Tuning a nanobody against a Brevibacillus gamma carbonic anhydrase family protein

The target is a gamma carbonic anhydrase family protein from Brevibacillus. The site is a helical stretch near its C-terminus, and the binder is a 114-residue nanobody.

Target sequence: MKYILADKKPTVSPTAYIAPGANIIGDVAIDEYASVWFNAVLRGDTQGIRIGRGSNVQDGTVIHVDSRYPTVIGSDVTIGHSAIVHGCTIADRVIVGMGSIIMDGAVIGEHTIIGSGTVIPAGKTYPPGVLILGSPGKVIRDLTPEEIEKIVISAQIYKDRGIQYRSDLQQIEA

Starting nanobody: DVQLQESGGGLVQAGGSLRLSCAASGSFSDFDAVGWWRQAPGKEREFVARILKSGSTSLADSVKGRFTISIDSAENTLALQMNRLKPEDTAVYYCFAYREEFYWGQGTQVTVSS

Residues are numbered sequentially along each chain, with no antibody scheme. The target site runs from Pro145 and Glu146, past Glu149, Lys150, Val152 and Ile153, to Gln156, Ile157 and Asp160, mixing mostly acidic charges with exposed hydrophobic side chains. The nanobody meets it with its three CDR loops and part of its framework.

Every structure and change in binding described here is a computational prediction, and none is an experimental observation. Each trial makes one or two swaps in the reference, meaning the best design so far.

1. R50Y in CDR2 and Y98A in CDR3 together give a far lower predicted affinity than the starting design. In the reference, binder Arg50 forms a salt bridge with target Glu149 and a hydrogen bond to Gln156, while binder Tyr98 lies against target Lys150 and Ile153. The variant has no reliable pose, and either the missing charge or the missing ring could be responsible.

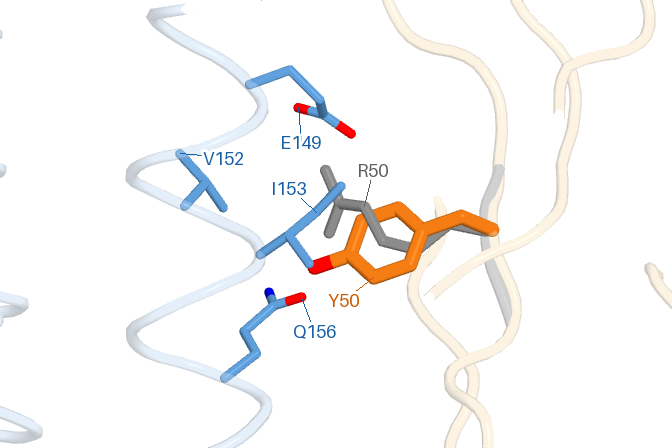
R50Y laid onto the earlier design's pose, with the old side chain gray, the new one orange, and target Glu149, Val152, Ile153 and Gln156 blue. In every panel, a dashed line is a polar contact in that particular model; the text goes by what most predictions agree on, which may be fewer bonds.

2. Pairing A33S in CDR1 with R50Y is far inferior by the score. Binder Ala33 normally rests on target Ile153, and serine brings a polar hydroxyl to that hydrophobic contact. Tyrosine, meanwhile, cannot supply the positive charge that pairs with target Glu149. The model cannot place this variant with confidence, so both explanations remain inferences.

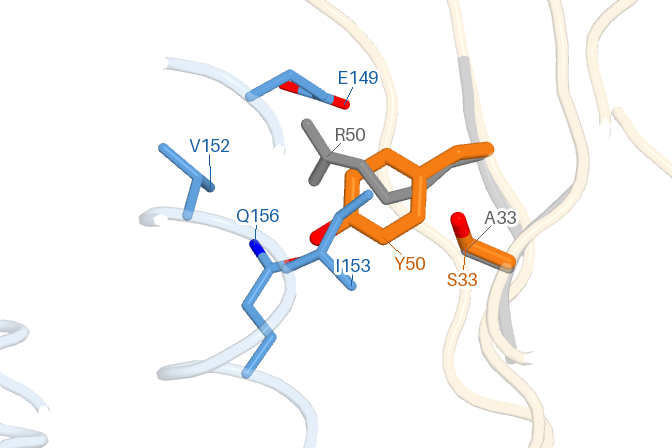
R50Y and A33S overlaid on the earlier pose, beside target Glu149, Val152, Ile153 and Gln156.

3. The single CDR2 swap S56V is expected to reduce affinity sharply. Binder Ser56 hydrogen bonds to target Asp160, and valine has no hydroxyl to offer. No dependable complex emerges, which suggests that the starting interface, with its particular set of contacts, leans on that bond.

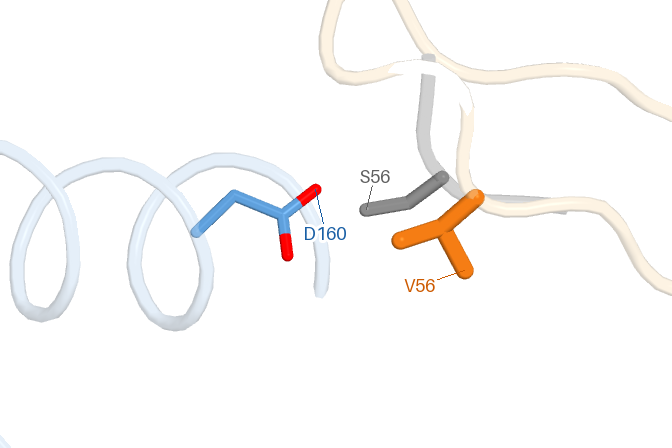
S56V in close-up with target Asp160.

4. With A33P and R50Q, predicted affinity is far lower. Glutamine can form hydrogen bonds, but it cannot reproduce the salt bridge from binder Arg50 to target Glu149. Proline replaces the alanine that touches target Ile153 and may also strain the binder's backbone. The pose is too uncertain to reveal new contacts.

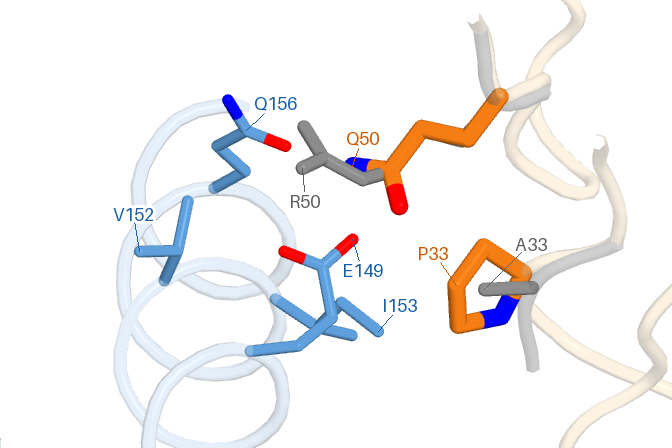
R50Q and A33P laid onto the earlier pose, with target Glu149, Val152, Ile153 and Gln156.

5. D32W in CDR1 plus R50W is much inferior by the score. Binder Asp32 only grazes target Ile157 in the reference, whereas Arg50 engages target Glu149 and Gln156. Two tryptophans add considerable bulk and remove the salt bridge, and the variant finds no convincing placement. Losing Arg50 is a recurring suspect, although it has never been changed alone.

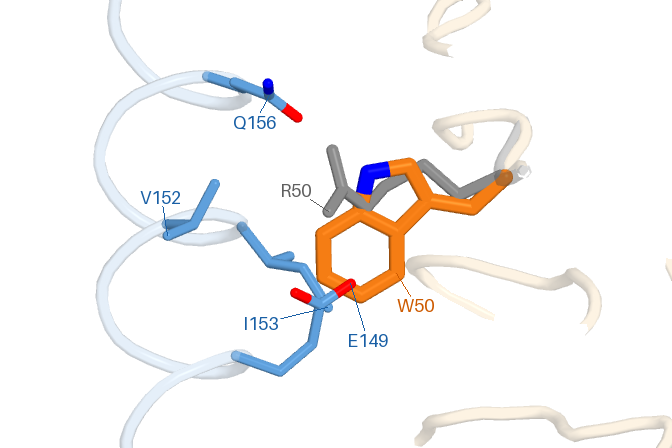
R50W superimposed on the earlier pose, near target Glu149, Val152, Ile153 and Gln156.

6. L52Y and S58E, both in CDR2, are expected to enhance affinity greatly. Binder Leu52 leaned on target Gln156, and Tyr52 covers both Gln156 and Ile153. Binder position 58 stays peripheral, trading a faint contact with target Gln156 for one with Val152, while binder Arg50 loses its hydrogen bond to Gln156. Broader packing by the aromatic ring is a plausible source of the gain, but the two swaps are not separated. Both enter the new reference.

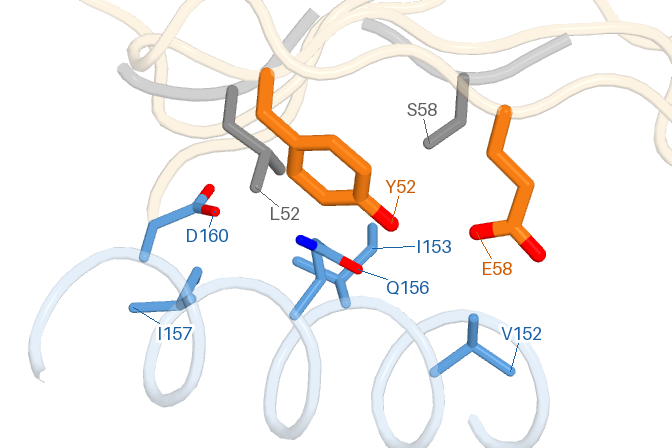
L52Y and S58E with target Val152, Ile153, Gln156, Ile157 and Asp160.

7. E101D in CDR3 leaves predicted affinity about the same. Neither acid at binder position 101 makes a lasting contact with the target, so shortening the side chain probably matters little. Binder Arg50 picks up a contact with target Ile153 without evident benefit, and the reference keeps Glu101.

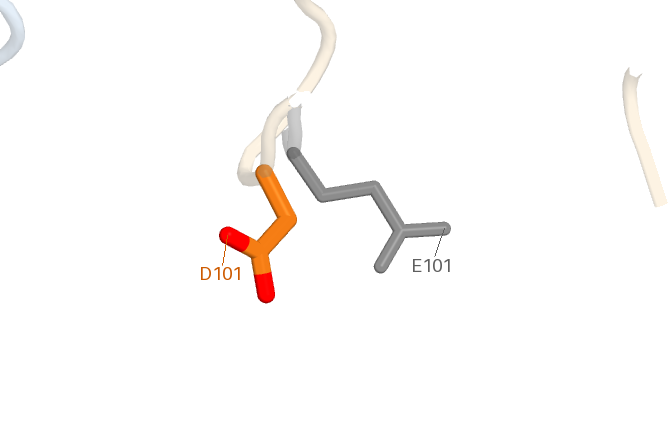
E101D, with no target residue close enough to be drawn.

8. Y98F is roughly level with the reference by the score. In that design, binder Tyr98 sits against target Ile153, and Phe98 touches both Ile153 and Lys150. Binder Arg50 again gains contact with Ile153. The hydroxyl appears dispensable as long as the ring remains, but the swap is not carried forward.

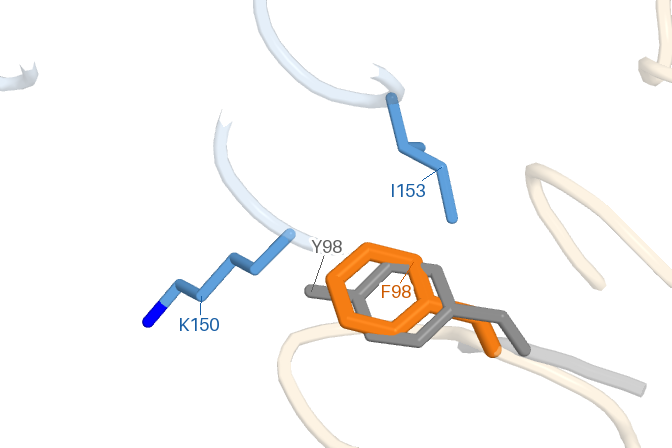
Y98F beside target Lys150 and Ile153.

9. Predicted affinity is far lower with Y52E. The swap removes the ring that covers target Ile153 and Gln156, and no trustworthy pose remains. Glutamate is probably a poor partner for isoleucine, and its charge may be unwelcome on a helix that already carries Glu149 and Asp160.

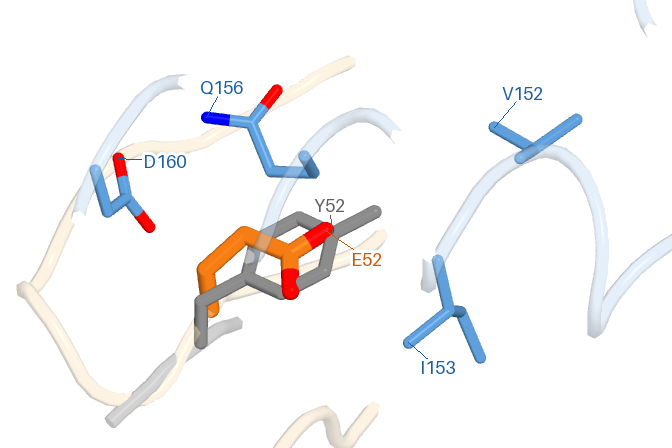
Y52E with target Val152, Ile153, Gln156 and Asp160.

10. Combining R50Y with Y52N is expected to reduce affinity greatly. The binder gives up its salt bridge to target Glu149 and exchanges the ring on Ile153 and Gln156 for a small polar amide. Its position on the target becomes uncertain. A tyrosine at 50 apparently cannot make up for these two losses.

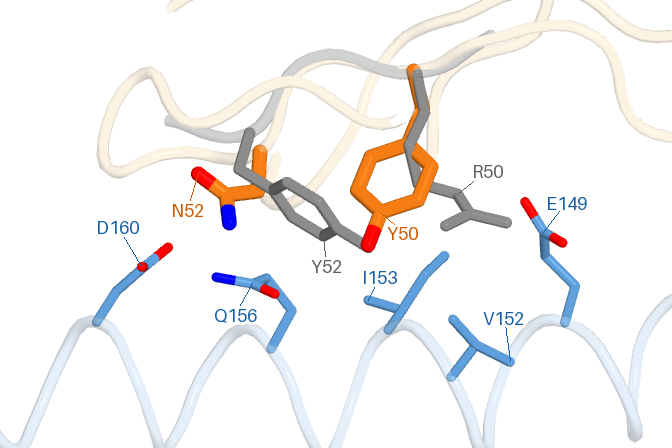
R50Y and Y52N laid onto the earlier pose, with target Glu149, Val152, Ile153, Gln156 and Asp160.

11. Y52W is far inferior by the score. Binder Trp52 retains the contacts with target Ile153 and Gln156 and adds Val152, and binder Arg45 now reaches target Pro145. However, binder Ser54 loses both its hydrogen bond and its packing with target Asp160. The larger ring may shift CDR2 enough to break a polar contact worth more than the added surface.

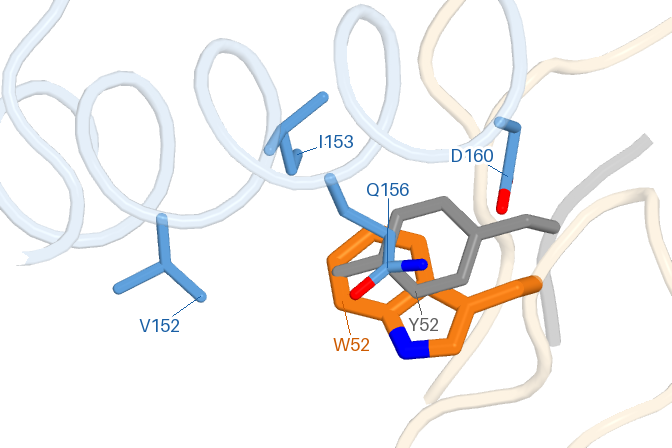
Y52W among target Val152, Ile153, Gln156 and Asp160.

12. Y52F together with the CDR3 swap F102Y gives a much lower predicted affinity. One hydroxyl leaves the ring facing target Ile153 and Gln156, and another joins the ring facing target Glu146, Glu149 and Ile153. Small as these changes are, the complex is no longer modelled reliably. The old contacts do not explain the size of the drop, and this trial cannot assign it to either swap.

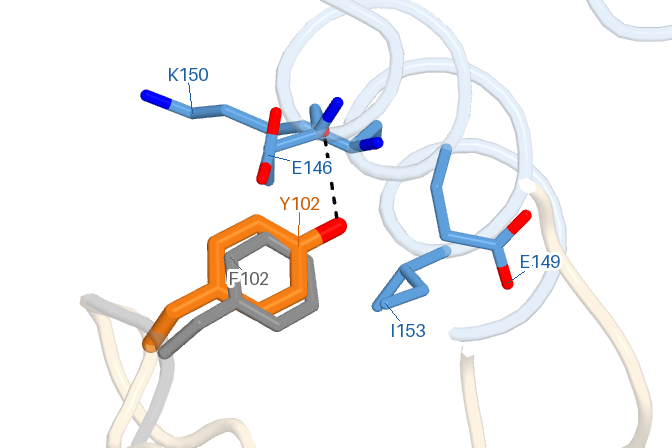
F102Y with target Glu146, Glu149, Lys150 and Ile153.

13. S56V, now made alongside Tyr52 and Glu58, is superior by the score and joins the reference. The hydrogen bond from binder Ser56 to target Asp160 disappears, and Val56 only brushes Gln156 and Asp160, so the contacts do not account for the gain. The same swap was heavily penalized in trial 3. Perhaps the swaps from trial 6 steady CDR2 enough to make the bond expendable. A result obtained in one background need not hold in another.

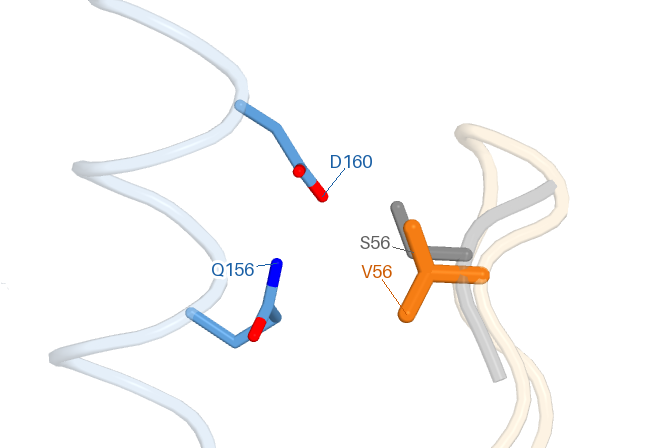
S56V beside target Gln156 and Asp160.

14. F102Y on its own is expected to enhance affinity, and it is carried forward. Binder Phe102 spread across target Glu146, Glu149, Lys150 and Ile153. Tyr102 concentrates on Glu146, resting against it and hydrogen bonding to its backbone. Elsewhere, binder Trp37, Phe47 and Arg50 gain contacts with target Glu146, Glu149 and Ile153, respectively, so the new bond may help seat the helix against the nanobody. This casts suspicion on Y52F in trial 12, although that design also lacked Val56.

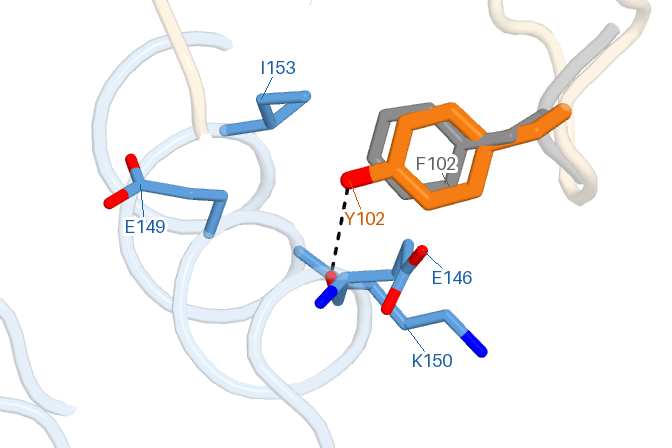
F102Y in close-up with target Glu146, Glu149, Lys150 and Ile153.

15. D32G and A33L in CDR1 make predicted affinity far lower. In the current reference, binder Asp32 lies against target Ile157, and Ala33 just skims Ile153. Glycine removes a side chain and may loosen the loop, while leucine may be too large for the space alanine occupies. Without a credible pose or a single swap, the two effects cannot be told apart.

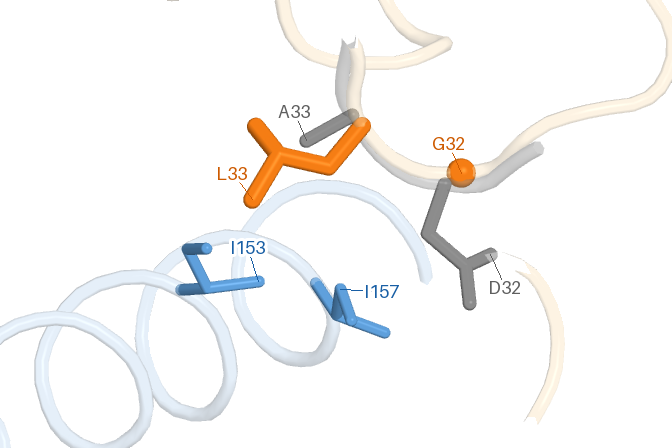
A33L and D32G overlaid on the earlier pose, with target Ile153 and Ile157.

16. By the score, Y102K is far inferior. The packing and backbone hydrogen bond that binder Tyr102 made with target Glu146 give way to glancing contacts with Glu146, Glu149 and Lys150. Binder Glu44 also loses touch with target Pro145, though Tyr98 gains target Ile157. Lysine forms no salt bridge despite the nearby acids, which suggests that a well-seated ring matters more here than a complementary charge.

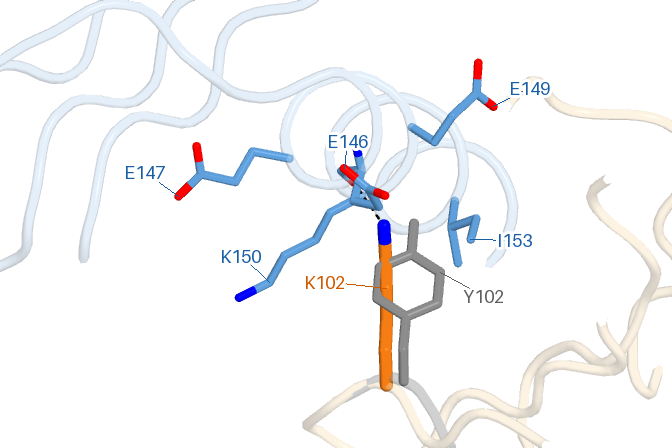
Y102K with target Glu146, Glu147, Glu149, Lys150 and Ile153.

17. Y52R with V56F is expected to reduce affinity steeply. A flexible, charged side chain replaces the ring on target Ile153 and Gln156, and a bulky ring replaces the valine at the edge of Gln156 and Asp160. The model settles on no clear arrangement. Lost packing, crowding within CDR2 or both could be the cause.

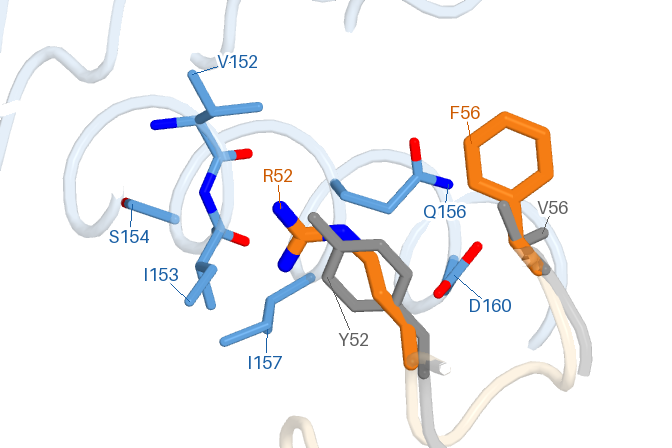
Y52R and V56F laid onto the earlier pose, near target residues including Ile153, Gln156, Ile157 and Asp160.

18. For Y98D plus Y102D, predicted affinity is far lower. Binder Tyr98 lay against target Lys150 and Ile153, but Asp98 hardly reaches Ile153. Binder Asp102 gains a salt bridge with target Lys150 while giving up tyrosine's hold on Glu146. The new ion pair apparently cannot repay the loss of two rings, and the added negative charge may suit this acidic helix poorly.

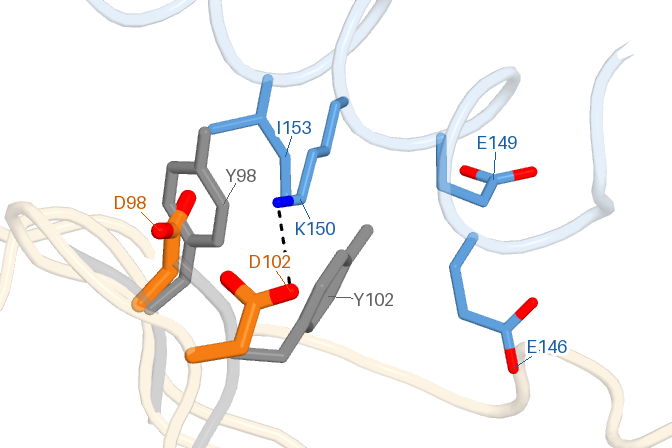
Y102D and Y98D with target Glu146, Glu149, Lys150 and Ile153.

The best design overall comes from trial 14 and carries L52Y, S56V, S58E and F102Y. Its predicted affinity is far higher than that of the starting nanobody, and its interface is modelled with confidence.

Final nanobody: DVQLQESGGGLVQAGGSLRLSCAASGSFSDFDAVGWWRQAPGKEREFVARIYKSGVTELADSVKGRFTISIDSAENTLALQMNRLKPEDTAVYYCFAYREEYYWGQGTQVTVSS

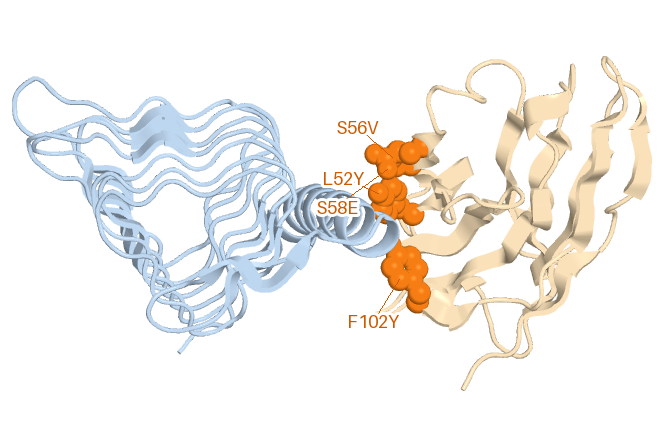
The whole final complex, with the target pale blue, the binder pale orange and the side chains that differ from the start as orange spheres.

The predictions favor a binder that lays aromatic rings along this helix and secures them with polar contacts at both ends and in between. At one end, binder Tyr102 hydrogen bonds to the backbone of target Glu146, while framework residues Trp37, Glu44, Phe47 and Trp104 enclose the patch formed by target Pro145, Glu146 and Glu149. Binder Arg50 pairs with target Glu149. At the other end, binder Ser54 hydrogen bonds to target Asp160, and binder Asp32 rests on target Ile157.

Around target Ile153, the favored side chains are tyrosine at binder position 52 and either tyrosine or phenylalanine at 98. Valine is preferred at 56 only in the background containing Tyr52 and Glu58, and position 101 accepts either acid.

The predictions argue against charged replacements for the rings at 52, 98 and 102, and against the extra bulk of tryptophan at 52. They also favor keeping Arg50, Asp32 and Ala33, with the caution that these were only ever changed as part of double swaps.